The starting design is a 113-residue nanobody that sits against the cell division protein SepF from Candidatus Aenigmatarchaeota archaeon, covering a helical stretch and the neighbouring strands and loops.

Target sequence: MGIFDVFKGKKSSEDSVEFPEEEKTKERMHIRIESIGGLGDVERVASYVKQGNIILIKVKDLQKNDVGLFQTCLQKMKRLTTQFNWDMVALPEGYVLVTPSFARIERPEE

Starting nanobody: DVQLVESGGGLVQPGGSLRLSCAASESGYFDGMMAWYRQGPGEQRELVAVIYSDGGGSYADSVKGRFTISRDNAKNMVYLLMSNLRPEDTAVYYCNRILDDPWGQGTQVTVSS

Residues are numbered sequentially along each chain, not by an antibody scheme. The binder's framework L47 lies on target V67, F70 and Q71, while I98 and L99 in CDR3 cover a greasy patch including target F70, L74, M88 and A90. M33 in CDR1 meets target G94, and Y52 in CDR2 rests on target K60, Q63 and K64. Salt bridges link binder D54, R97 and D101 to target K60, E110 and K78, respectively.

All structures and effects here come from comparing computed models, not from measurements. Each candidate makes one or more swaps in the baseline, the best design so far.

The first candidate, G56S in CDR2, leaves predicted affinity about the same. Glycine has no steady partner, whereas serine hydrogen bonds to target K64. That bond may do little more than replace bonds to water, and the swap is not kept.

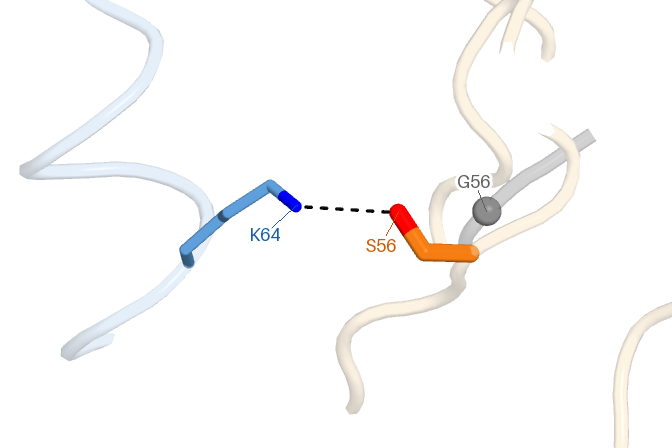
G56S beside target K64, with the old side chain gray, the new one orange and target residues blue. Throughout, dashed lines are the polar contacts of just the one model drawn; the text counts only contacts that most of the models share.

D31Y in CDR1 is predicted to boost binding. The aspartate makes no lasting contact, but tyrosine settles against target P92. Aromatic rings pair well with proline, which plausibly explains the gain. Y31 joins the baseline.

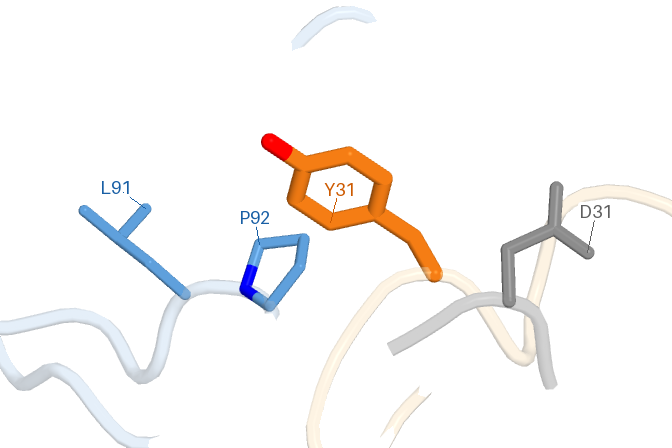
D31Y with target L91 and P92, the old binder laid onto the new pose.

Pairing G56S with Y59F in CDR2 comes out ahead in the prediction. S56 now grazes target K60, either ring at 59 only brushes target V67, and binder A60 gains contact with that valine. G56S did little alone earlier, but Y59F is never isolated, so the credit stays with the pair. Both carry forward.

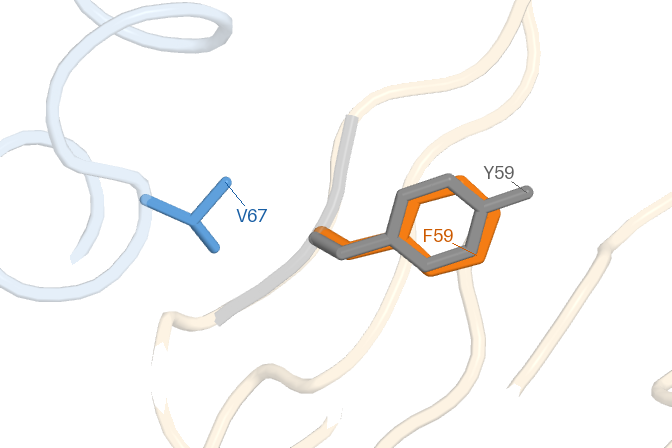
Y59F next to target V67.

With Y29F and G32A in CDR1, predicted affinity decreases. Position 29 trades a faint contact with target E110 for one with E109, and position 32 still skims target A90 but leaves P92. Binder S58 and A60 lose their packing, suggesting a wider shift that cannot be assigned to either swap.

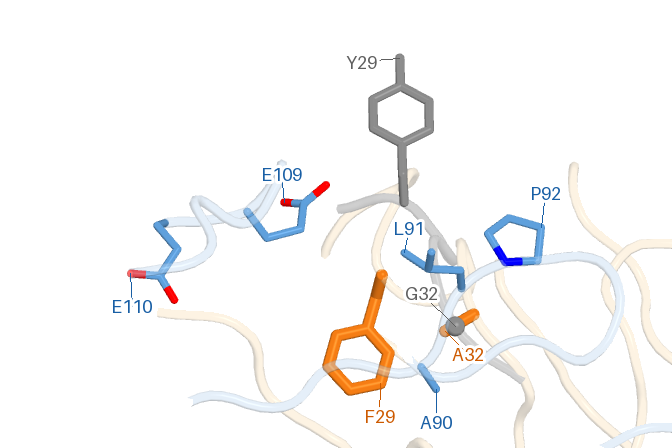
G32A and Y29F among target A90, L91, P92, E109 and E110.

M33R in CDR1 is predicted to destabilize the complex severely. The baseline methionine lies against target A90 and G94, while the arginine variant cannot be placed reliably. A charged group is probably hard to accommodate against these small, uncharged residues.

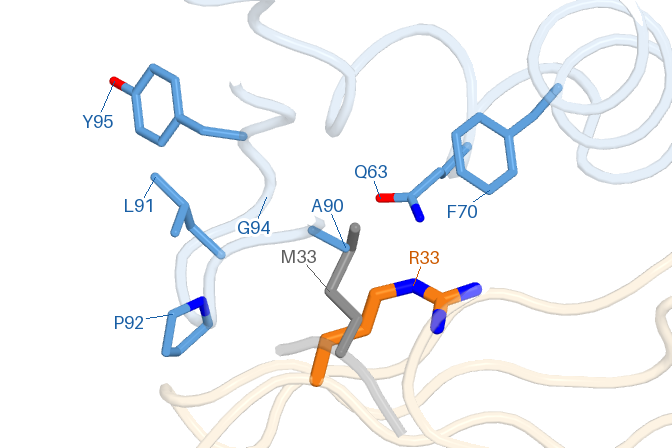
M33R laid onto the earlier design's pose, near target Q63, A90, P92 and G94.

A candidate with S27N in CDR1 and L99I in CDR3 falls far behind in the prediction. N27 picks up a marginal contact with target E110. I99 keeps leucine's partners, target L74, M88, V89 and A90, and adds a backbone hydrogen bond with K78. However, binder I98 moves from target A90 to L74. Isoleucine's branch near the backbone may disturb the loop, though S27N could also contribute.

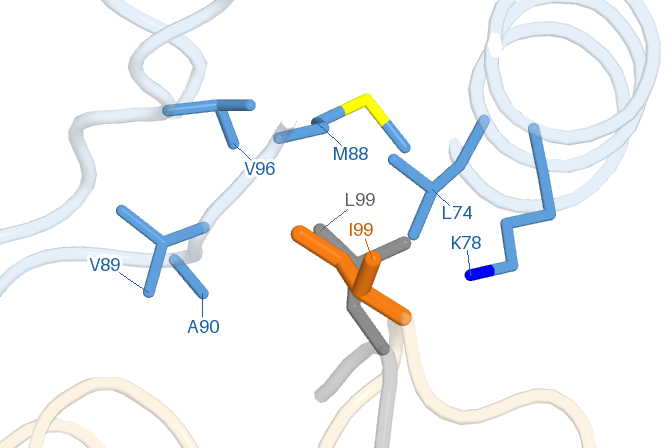
L99I amid target L74, K78, M88, V89, A90 and V96.

The L99W candidate is predicted to bind far more weakly. Leucine's fit against the target's L74 and M88 patch gives way to an uncertain binding arrangement. Tryptophan is hydrophobic too, but its double ring is likely too large here.

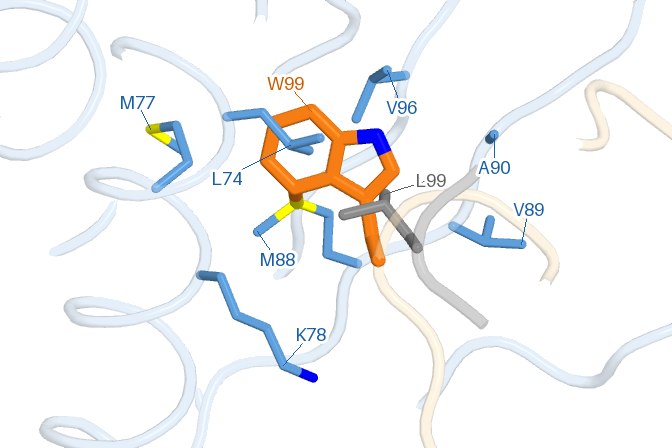
L99W with nearby target residues, including L74, M77 and M88.

Predicted affinity also decreases sharply with L99F. The ring retains target L74 and M88 and reaches V96, and a backbone hydrogen bond to K78 forms, but leucine's packing on V89 and A90 is gone. Binder S58 and A60 lose contacts too. Shape seems to matter here as well as greasiness.

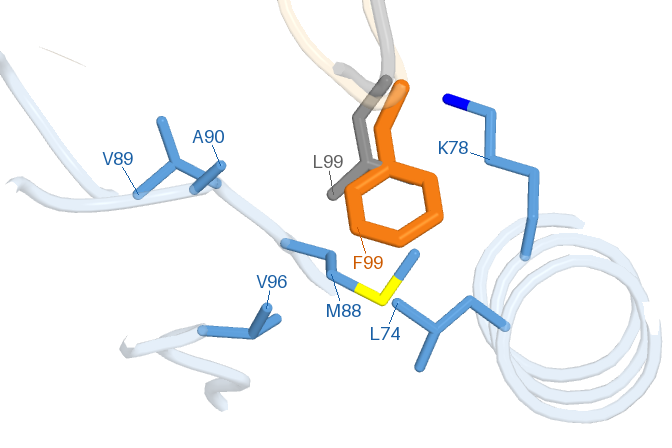
L99F among target L74, K78, M88, V89, A90 and V96.

Together, V50A in CDR2 and L99R in CDR3 are predicted to diminish binding greatly. In the baseline, V50 only skims target Q63 and L99 fills the hydrophobic patch; the variant has no dependable placement. Putting a charge on that patch is a plausible cause, but trimming the valine may also matter.

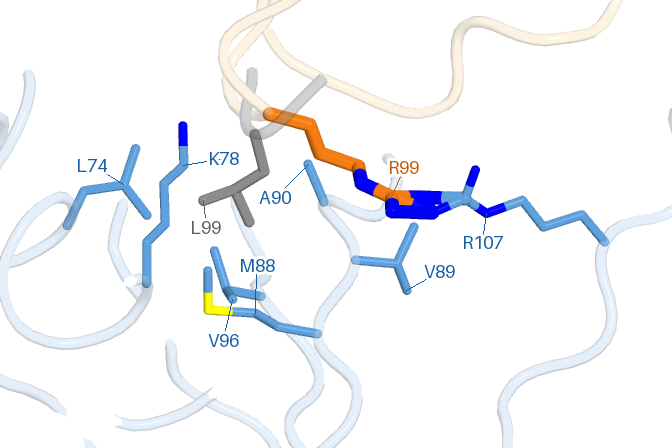
L99R with target residues including L74, K78, M88 and R107.

V50E alone comes out far behind in the prediction, again without a trustworthy model of the complex. Valine's slight contact with target Q63 does not explain so large an effect. It may support neighbouring binder side chains in a spot poorly suited to a charge.

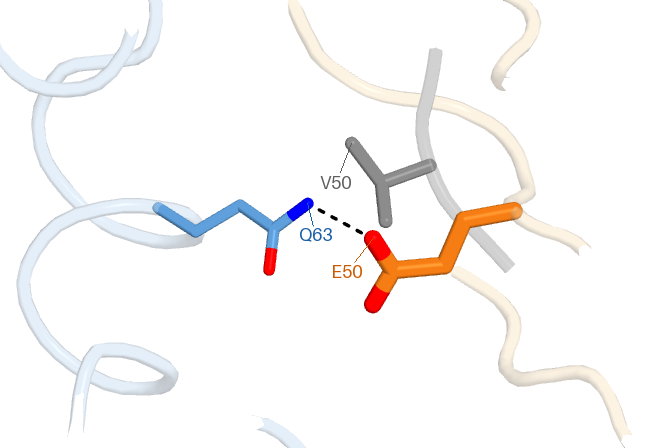
V50E beside target Q63.

Combining Y52F and S56F in CDR2 is predicted to destabilize the complex substantially. F52 keeps tyrosine's packing on target K60, Q63 and G94 but lacks the hydroxyl for its hydrogen bond to Q63. F56 lies on target K64, where serine only grazed K60, while CDR3 loses contacts with target A90 and V89. Either the missing hydroxyl or the added bulk could be responsible.

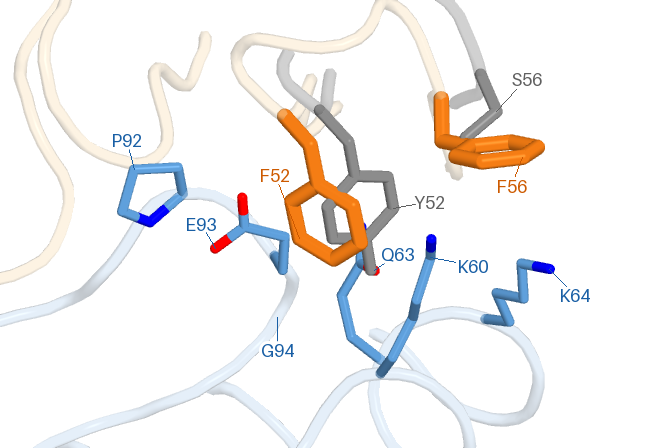
Y52F and S56F near target K60, Q63, K64 and G94.

With S58A in CDR2, predicted affinity increases greatly. Serine rests on target Q63, while alanine meets both Q63 and K64, perhaps because a methyl group better suits their carbon stems. Binder M33 also gains packing on target Q63 and L91, plus a backbone-to-backbone hydrogen bond with A90. These gains apparently outweigh the losses, which include the salt bridge from binder D54 to target K60 and the hydrogen bond from binder S53 to target E93. A58 enters the baseline.

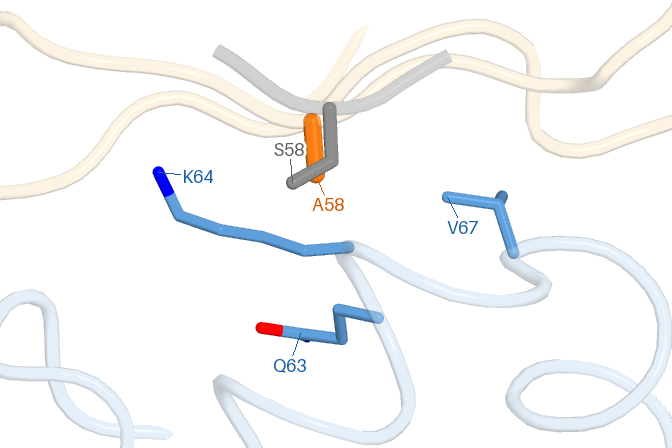
S58A alongside target Q63, K64 and V67.

The CDR2 pair S56N and F59N is predicted to bind much more weakly than this new baseline. Position 56 gives up its light touch on target K64, and position 59 still only brushes V67. These small local changes explain little, but binder M33 loses its backbone bond to target A90, hinting at altered seating.

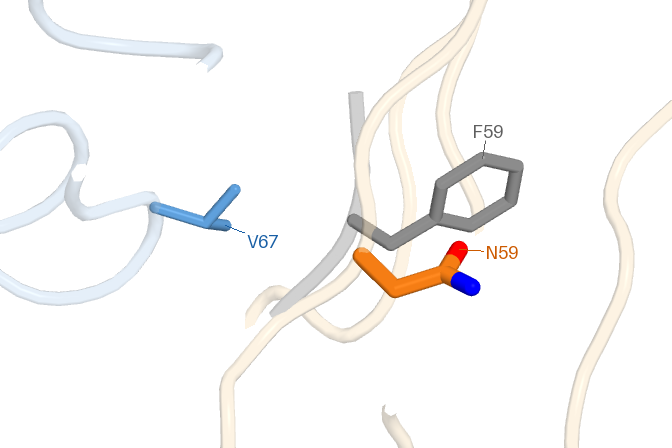
F59N next to target V67.

V50L with Y52F, both in CDR2, brings a steep decrease in predicted affinity. The baseline has V50 grazing target Q63 and Y52 hydrogen bonded to it, whereas the variant finds no convincing position. Both candidates containing Y52F fare poorly, though neither separates it from its companion swap.

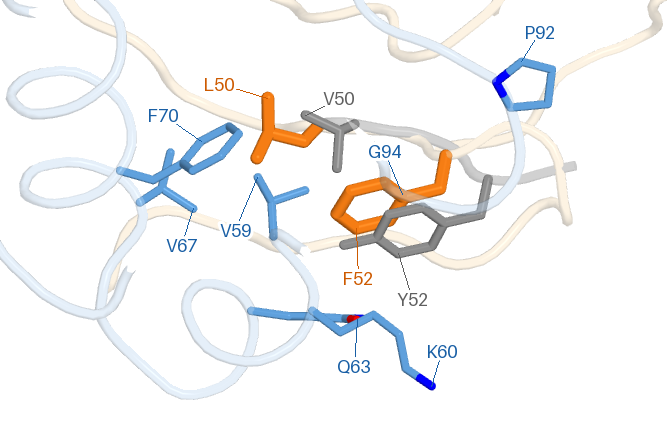
Y52F and V50L with target residues including K60, Q63, V67 and F70.

On its own, Y52L is predicted to diminish binding sharply. Tyrosine spans target K60, Q63, K64 and G94 and hydrogen bonds to Q63; leucine keeps only K60. Binder D54 regains its salt bridge, but M33 loses its backbone bond. A shorter, nonpolar side chain seems unable to bridge this site.

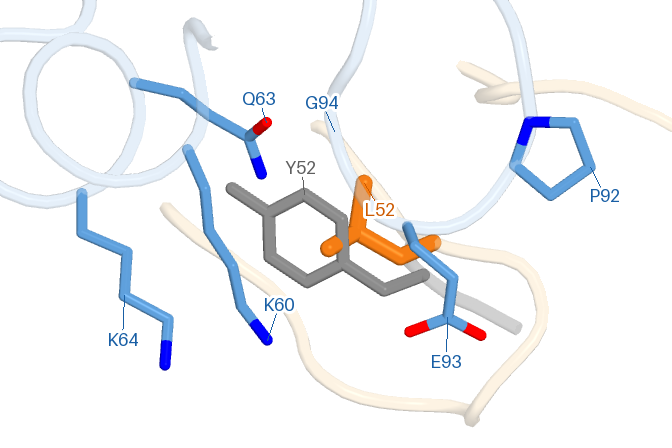
Y52L near target K60, Q63, K64 and G94.

Y52I also comes out behind in the prediction, though less severely. Isoleucine likewise holds only target K60, again restoring the binder's D54 salt bridge and losing its M33 backbone bond. A new hydrogen bond from binder S53 to the backbone of target P92 may soften the loss.

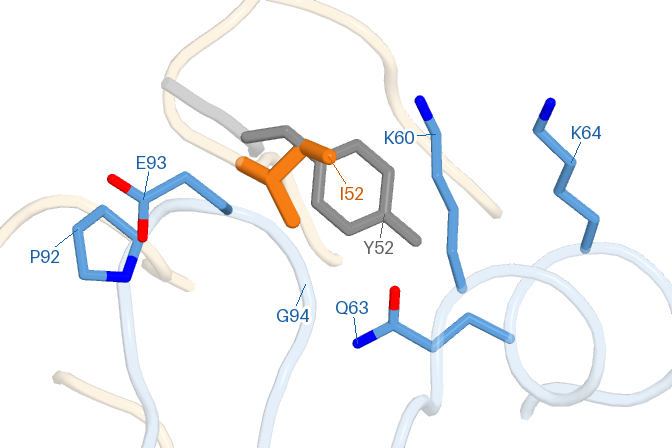
Y52I near target K60, Q63, K64 and P92.

Y31F in CDR1 plus L99P in CDR3 finishes about level in the prediction. Y31, which now lies on target R107 and P108, becomes a ring that just reaches P92. Proline keeps leucine's contacts with target K78, M88 and V89 and adds a backbone hydrogen bond with K78. Binder I98 takes over target L74, and binder R97 forms a salt bridge with target E109. Gains and losses may cancel, and the baseline stays.

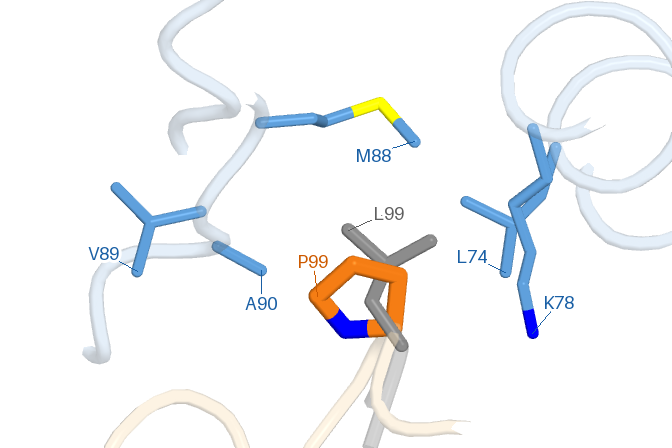
L99P among target L74, K78, M88, V89 and A90.

Y31N is predicted to destabilize the complex greatly. Asparagine gives up tyrosine's packing on target R107 and P108 for a glancing contact with P92, and binder M33 loses its backbone bond along with its hold on target Q63 and L91. A large ring at 31 may help keep CDR1 seated.

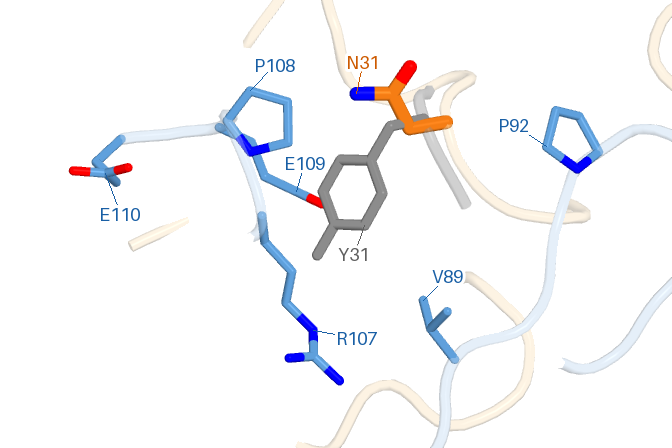
Y31N with target residues including P92, R107 and P108.

The best design overall carries D31Y, G56S, S58A and Y59F. It is predicted to bind far more tightly than the start, and its interface is modelled with confidence.

Final nanobody: DVQLVESGGGLVQPGGSLRLSCAASESGYFYGMMAWYRQGPGEQRELVAVIYSDGSGAFADSVKGRFTISRDNAKNMVYLLMSNLRPEDTAVYYCNRILDDPWGQGTQVTVSS

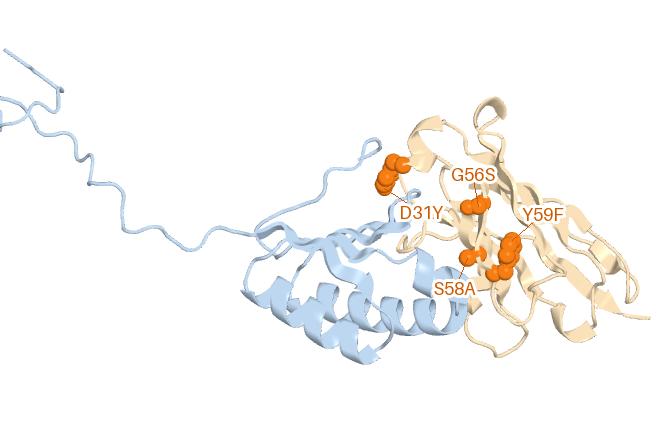
The final complex, with the target pale blue, the binder pale orange and side chains that differ from the start as orange spheres.

For this face of SepF, the predictions favor well-fitted hydrophobic contacts: binder L47 on target V67, F70 and Q71, I98 on F70 and A90, and L99 on L74, K78, M88 and V89. Positions 47 and 98 are never varied, but 99 appears to want a compact nonpolar residue. Leucine serves, and proline is tolerated alongside Y31F. Aromatic rings there fare badly, as do the paired swaps containing isoleucine or arginine.

In the binder's CDR1, the models prefer an aromatic ring at 31 and methionine at 33, with its backbone bonded to target A90. In CDR2 they prefer tyrosine at 52, which both packs and hydrogen bonds at target Q63, and a small nonpolar alanine at 58. They argue against arginine at 33, glutamate at 50 and aliphatic replacements at 52. They also give little reason to chase an isolated polar contact: the salt bridge to target K60 returns in several candidates predicted to bind more weakly, each of which loses close contact around binder M33.